An exposed β-strand beside a helix poses two chemical problems for a binder. The strand offers backbone groups that need well-aligned hydrogen-bond partners, while the surrounding surface mixes nonpolar side chains with charges that are costly to strip of water. Such a site, on a DUF3010 family protein from an uncultured Treponema species, was the target of a 76-residue minibinder. All structures and binding outcomes came from computational prediction, and none was measured.

Target sequence: MHIGIEVKKQEIIIVSSNAIKNDLIPGYSVKLSLDNDEISECIDFKKSLKMLFEEKQVSQISLIVGNSDSSKIRIIIEYLIQEVSYQLNILINTYSSTAIKKLKDKFAKENKVDFSDYCSRFNLKKYQENAFLVTWRYGK

Starting binder sequence: SVPGFELRVSEPVDEESAGGIRIRTATVRIESDDGRFRIEATLPAIVEEVSAAEFERELGRWADLKNRIAAAIAAH

Modelled complex:
Amino acid sequence: MHIGIEVKKQEIIIVSSNAIKNDLIPGYSVKLSLDNDEISECIDFKKSLKMLFEEKQVSQISLIVGNSDSSKIRIIIEYLIQEVSYQLNILINTYSSTAIKKLKDKFAKENKVDFSDYCSRFNLKKYQENAFLVTWRYGK
Amino acid sequence: SVPGFELRVSEPVDEESAGGIRIRTATVRIESDDGRFRIEATLPAIVEEVSAAEFERELGRWADLKNRIAAAIAAH
């Protein structure tokens, strides 16, 4: 199972992808939050990520990461995701937020459809689109 | 139900997408009693490809996830 992840403030947006035979099809979506950076909450959040990734048999993650100006909580969330992926031997690729526009343009050129229009075919919400897009990695 | 956590599952709703595909959707919400932990999952399925029984089994896996998360957190 390949999942894409975007961190928006204190929320994590996850969309699963079933990219079979080059057809990018979304599956389930998840929204999680980490309300503060207290160590006990970070530990609980990490445990919940681990249980989620194991239960859904996640084998690959595409993670959108912020720049050096990212908030403290965003940096912590991004780190915890990467730590869990390492502990579970999950393949993880990171993408800068600035690369998302280029990826959307590439999708449109290769598939001859605007990515937002493509997502509407599956009732995918606007806030889920970037997480879904990054499962369609560069060079496909 | 595991103490300290609540599971809420919406009634499934069948809708037609912009592409004319019929999609069944349910939402699963897992919340701790203190409000500090929240998961919201949305489970879509193409009605013509996923049976009602398969959809209900997938909802059951989300209920099992609630139990596993609660147990892992309680092991503190």

In the starting model, the binder's fourth strand paired with the target strand at Ser29 and Lys31. The binder's helix lay against the target helix bearing Ser48, Met51 and Leu52, and its second and third strands met target residues Ser120 to Asn123. Each variant was made from, and compared with, the current lead, initially the starting design.

## Variant 1: F37Y, E40F, L65H

With F37Y, E40F and L65H, predicted affinity was much lower, and the complex could not be modelled reliably. In the current lead, binder Phe37 rested on target Ser48, Glu40 formed a salt bridge with target Lys31, and Leu65 lay against target Met51, Leu52 and Glu55. Removing a complementary charge and making two packing residues more polar could each have contributed.

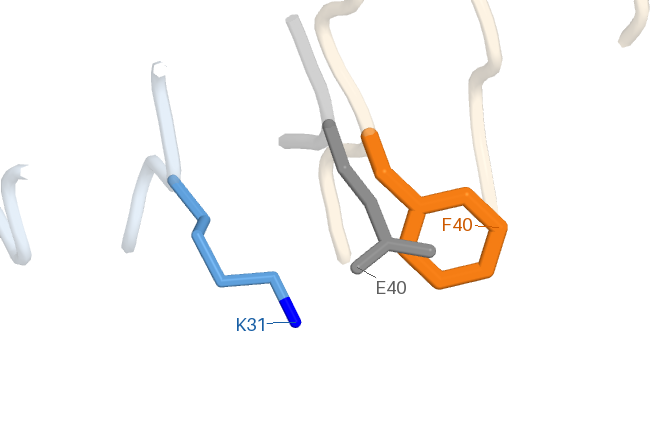
E40F near target Lys31, with the variant laid onto the earlier pose; the old side chain is gray, the new one orange and target residues blue. Each close-up shows one of several predicted models, with close polar atoms joined by dashes; the text follows the consensus of the predictions, so the two can differ.

## Variant 2: E15K, E58A

Computed binding went down sharply with E15K and E58A, again leaving no dependable pose. Binder Glu15 had only grazed target Asn123, whereas Glu58 on the helix had paired with target Lys56. Both swaps made the binder more positive, which may have been unfavorable near the target's lysines.

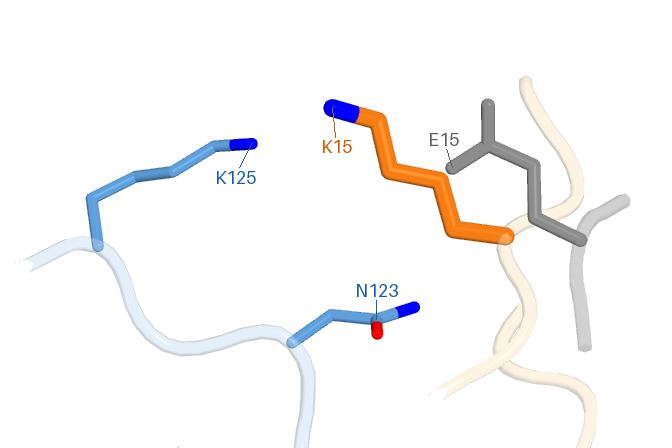
E15K near target Asn123 and Lys125, with the variant laid onto the earlier pose.

## Variant 3: G19Y, T42G

The variant carrying G19Y and T42G was far inferior by the score. The new loop tyrosine reached target Asp117 and Arg121, and binder Gly42 still hydrogen-bonded to target Ser29, so the contacts did not explain the loss. Glycine may have weakened the pairing strand, or the loop may have needed the flexibility of its original glycine.

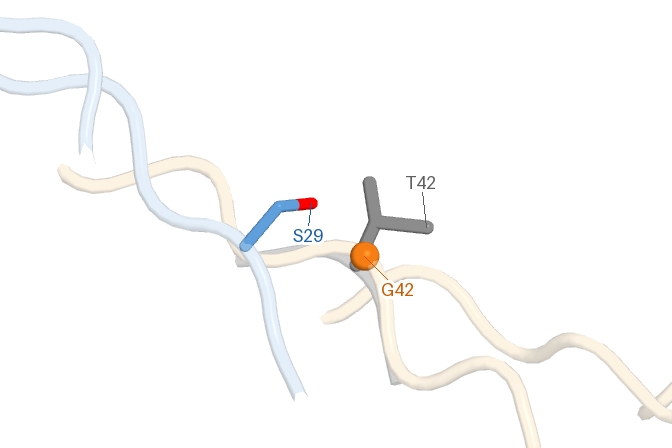
T42G beside target Ser29.

## Variant 4: I69V

I69V alone was predicted to be harmful. On the binder's helix, Ile69 had touched both Ser48 and Met51 of the target, but valine, one carbon smaller, retained only Met51. The extra reach of isoleucine apparently helped fill the space between the helices.

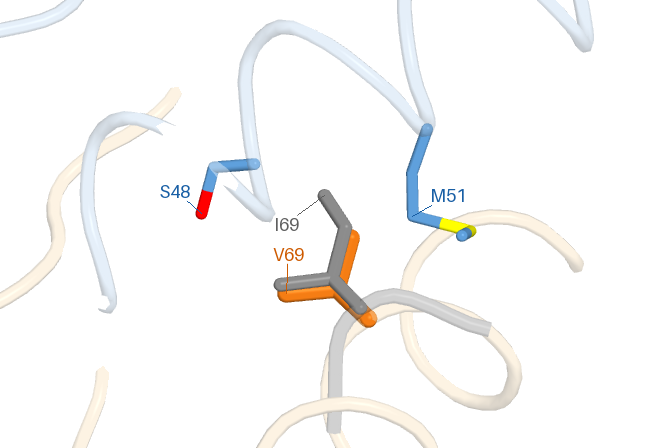
I69V with target Ser48 and Met51.

## Variant 5: A18P

Predicted affinity was lower with A18P, in the binder's second strand. Alanine and proline both lay against target Ser120, leaving no obvious explanation at the interface. Proline lacks an amide hydrogen and restricts the backbone, so it may have strained the strand.

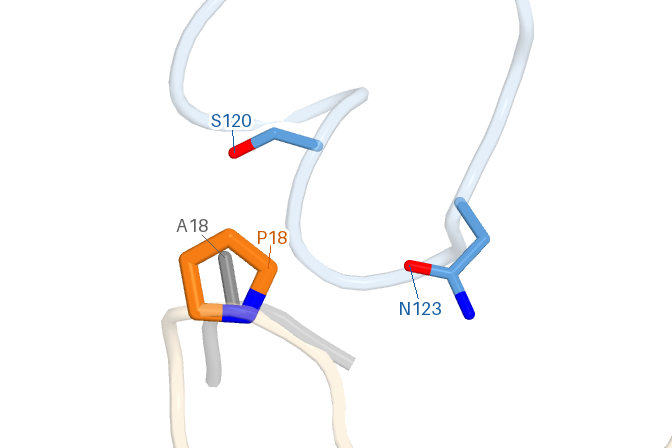
A18P near target Ser120 and Asn123.

## Variant 6: V28A, P44F

Together, V28A and P44F were expected to enhance affinity, and this variant became the current lead. Binder Pro44 had merely touched target Gly27. Phenylalanine formed a backbone hydrogen bond there and made side-on contact with target Gly27, Tyr28, Ser29 and Leu124, although binder Ile39 loosened from target Leu32.

Binder residue 28 had no persistent target contact in either form. Extended strand pairing and burial of the ring were therefore the likelier causes, though P44F was not tested alone.

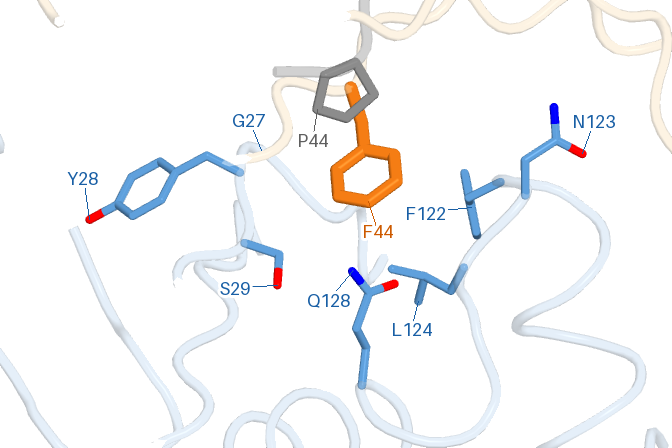
P44F among target Gly27, Tyr28, Ser29 and Leu124.

## Variant 7: S17T, F44E, R61S

Combining S17T, F44E and R61S sent computed binding steeply down. Binder Glu44 kept the backbone bond to target Gly27 but traded the ring's nonpolar contacts for contact with target Asn123, plausibly a poor exchange. Binder Thr17 preserved the hydrogen bond to the backbone of target Arg121. Binder Ser61 hydrogen-bonded to target Lys56 but lacked arginine's salt bridge with target Glu55.

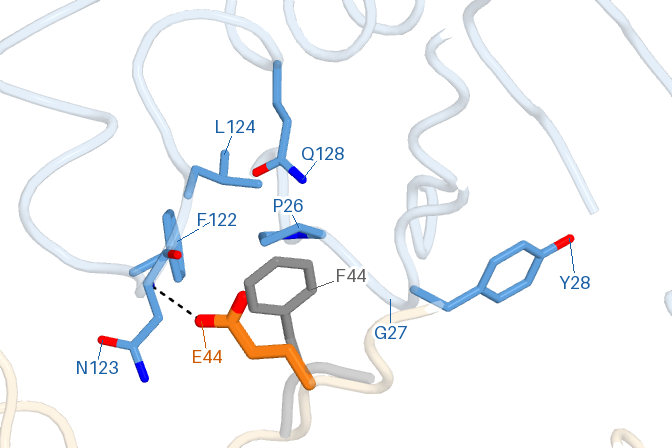
F44E near target Gly27, Tyr28, Asn123 and Leu124.

## Variant 8: R36N

The single swap R36N was inferior by the score. From a binder loop, Arg36 had formed a salt bridge with target Glu41, whereas the shorter, neutral asparagine only brushed target Asp35 and Glu41. This acidic patch seemed to favor a long, positively charged partner.

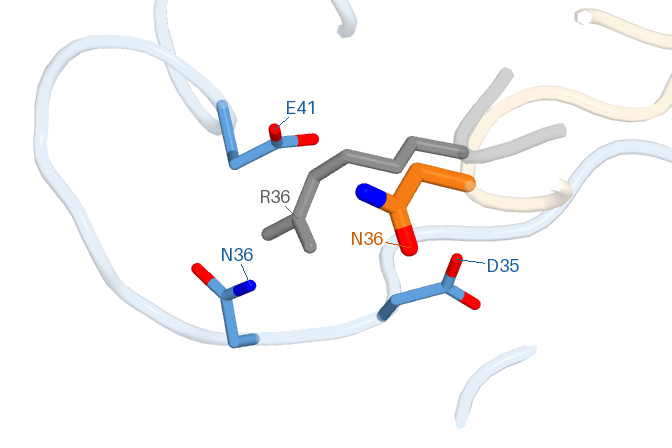
R36N near target Asp35 and Glu41.

## Variant 9: S17T, F44E

S17T and F44E, with binder Arg61 retained, were predicted to be very harmful, and no credible pose emerged. The loss in variant 7 thus did not require R61S. Putting a carboxylate where the ring had met target Tyr28 and Leu124 was a plausible cause, but S17T remained a possible contributor.

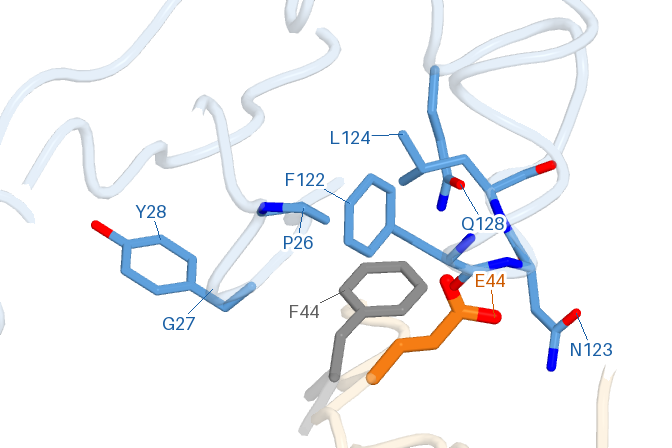
F44E near target Gly27, Tyr28 and Leu124, with the variant laid onto the earlier pose.

## Variant 10: E40N, F44W

Predicted affinity was far lower with E40N and F44W. Binder Asn40 maintained the backbone bond to target Lys31 but could not form the salt bridge. Binder Trp44 kept most of phenylalanine's contacts, reached target Gln128 and hydrogen-bonded to the backbone of target Phe122. Either the lost charge or an oversized ring may have outweighed these additions.

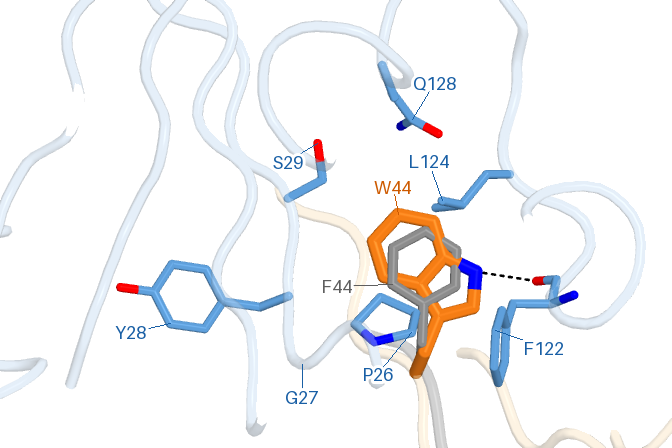
F44W among target Tyr28, Ser29, Phe122, Leu124 and Gln128.

## Variant 11: S17W, I39V

The pair S17W and I39V was expected to reduce affinity greatly. Binder Trp17 still lay against target Arg121 but lacked serine's hydrogen bond to its backbone. Binder Val39 made firmer contact with target Leu32 than isoleucine had, so suspicion fell more on the bulky replacement of a small hydroxyl side chain.

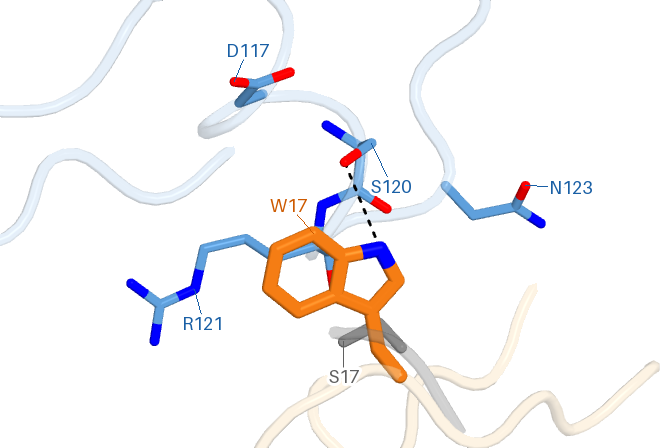
S17W near target Ser120 and Arg121.

## Variant 12: I39L

Computed binding went up with I39L alone, making this variant the current lead. On the binder's pairing strand, isoleucine had only skimmed target Val30, Lys31 and Leu32. Leucine settled against Val30 and Leu32, and binder Phe37 also gained Leu32, while Phe44 eased off target Ser29. Leucine branches farther from the backbone than isoleucine or valine, which probably let it span this nonpolar patch.

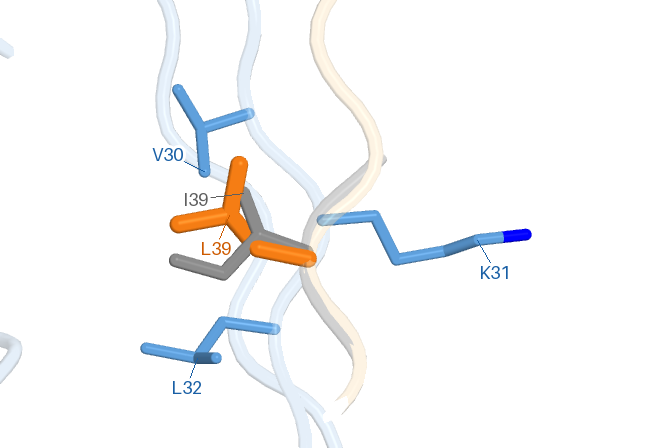
I39L with target Val30, Lys31 and Leu32.

## Variant 13: S17T, I21T

S17T with I21T was inferior by the score. Binder Thr17 reproduced serine's contacts with target Arg121, but Thr21, in the third strand, largely lost isoleucine's hold on that residue. Arginine has a hydrocarbon stem that a larger nonpolar side chain can cover, which offered one explanation without excluding an effect of S17T.

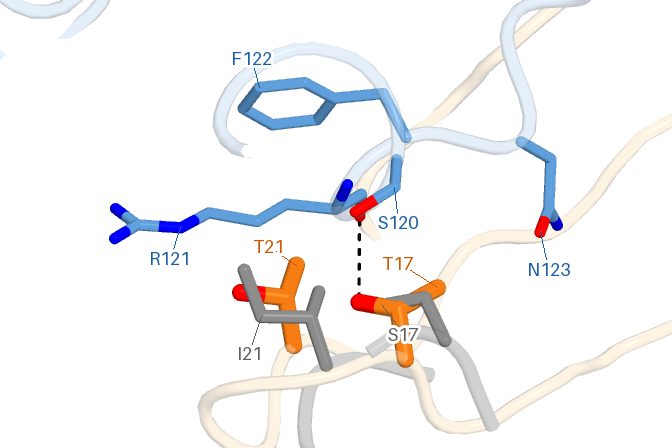
S17T and I21T near target Arg121 and Phe122.

## Variant 14: E15Y, I23V

E15Y and I23V were together predicted to be harmless but brought no gain, so neither was kept. Binder Tyr15 leaned on target Asn123, which glutamate had scarcely reached, and Val23 maintained isoleucine's contact with target Phe122. This edge of the interface appeared tolerant, unless the two effects cancelled.

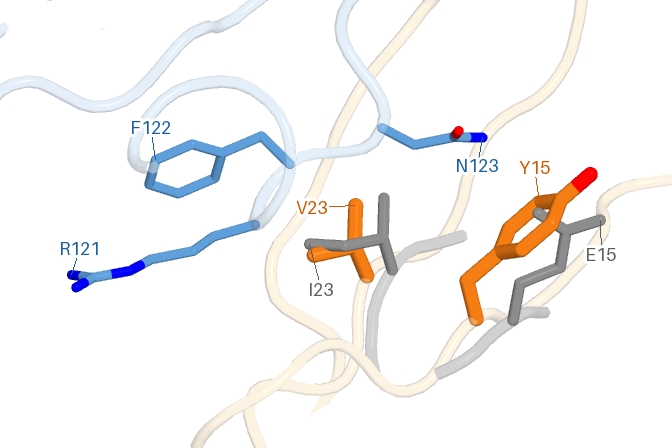
I23V and E15Y near target Phe122 and Asn123.

## Variant 15: F37L, R61L, A72V

With F37L, R61L and A72V, computed binding went down substantially. Binder Leu37 nearly lost the ring's contacts with target Leu32 and Ser48, and Leu61 gave up a marginal contact with target Glu55. Binder Val72 kept target Met51 but lost alanine's packing and backbone hydrogen bond with target Lys47. Binder Glu40 also lost its salt bridge to target Lys31, suggesting a wider shift that no single swap could be blamed for.

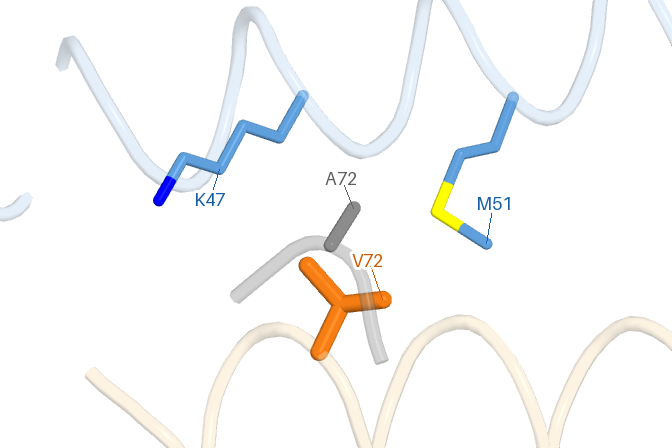
A72V near target Lys47 and Met51.

## Variant 16: D64S, K66L, H76R

D64S, K66L and H76R were predicted to be helpful and were carried into the current lead. At the binder's C-terminus, histidine had only grazed target Lys47, whereas arginine formed a salt bridge with target Asp44. D64S removed a negative charge close to target Glu55, and binder residue 66 had no lasting target contact before or after.

Elsewhere, binder Arg38 gained a backbone bond with target Ser33 and Glu58 paired with target Lys56, while some packing was lost, including binder Leu65 on target Met51. Better charge matching was a reasonable inference, although the swaps were not separated.

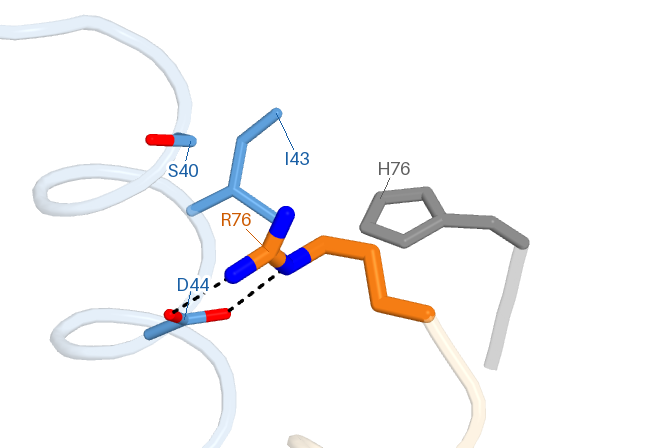
H76R near target Ser40, Ile43 and Asp44, with the old binder laid onto the new pose.

## Variant 17: S17T, E40W, L43Y

The combination of S17T, E40W and L43Y was expected to reduce affinity severely and gave no trustworthy pose. Binder Ser17 had hydrogen-bonded to target Arg121, Glu40 had paired with target Lys31 through the backbone, and Leu43 had lightly touched target Gly27 and Tyr28. Two large rings on the pairing strand may have obstructed its approach.

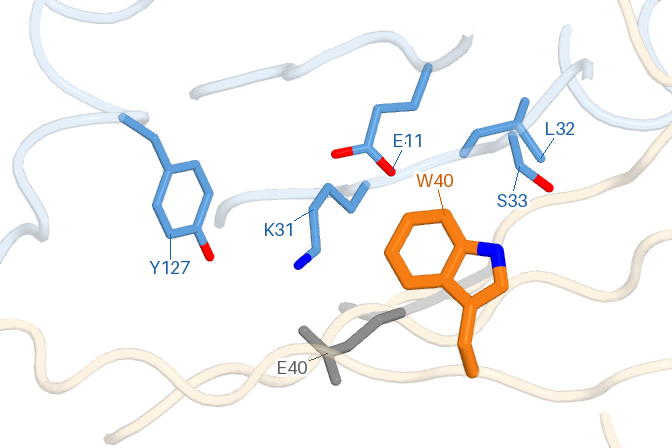
E40W near target Lys31, Leu32 and Ser33, with the variant laid onto the earlier pose.

## Variant 18: E15D, I46L

Predicted affinity was essentially unchanged by E15D and I46L, which were not retained. The shorter binder Asp15 lost glutamate's hydrogen bond to target Asn123, while Leu46 made closer contact with target Ile25 and Phe122 than isoleucine had. These peripheral changes may have offset each other, or both may have mattered little.

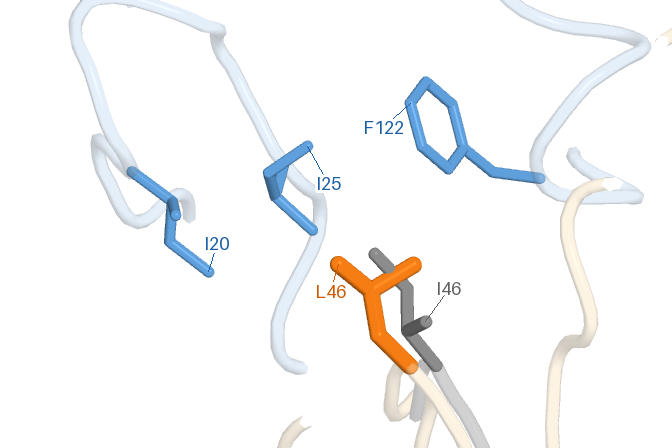
I46L near target Ile25 and Phe122.

## The resulting design and the site's preferences

Variant 16 was the best design overall, carrying V28A, I39L, P44F, D64S, K66L and H76R. It was far superior to the starting design by the score, and its interface was predicted with confidence.

Final binder sequence: SVPGFELRVSEPVDEESAGGIRIRTATARIESDDGRFRLEATLFAIVEEVSAAEFERELGRWASLLNRIAAAIAAR

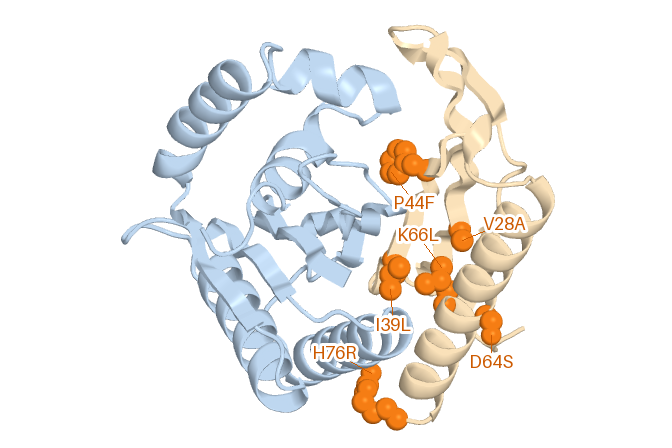
The final complex, with the target pale blue, the binder pale orange and side chains that differ from the start as orange spheres.

The predictions favored continuous strand pairing, with binder residues 38, 40, 42 and 44 bonded to the backbone of target Ser33, Lys31, Ser29 and Gly27. Around it they favored well-fitted nonpolar groups: binder Leu39 on target Val30 and Leu32, Phe44 on target Tyr28 and Leu124, and Ile69 on target Ser48 and Met51. Binder Phe37, Trp62 and Leu65 completed this core, although Trp62 was never varied.

At the rim, the models favored arginine at binder positions 36 and 76, facing target Glu41 and Asp44, glutamate at 40 and 58, near target Lys31 and Lys56, and no negative charge at 64. Serine at binder position 17 and isoleucine at 21 appeared to suit target Arg121. Of these preferences, only those at 36, 39 and 69 were isolated by single swaps.

The predictions argued against proline at binder position 18, a smaller side chain at 69 and a short, neutral one at 36. Less directly, they disfavored glycine at 42, glutamate or tryptophan at 44, and bulky rings at 17 or 40, even where such residues added contacts.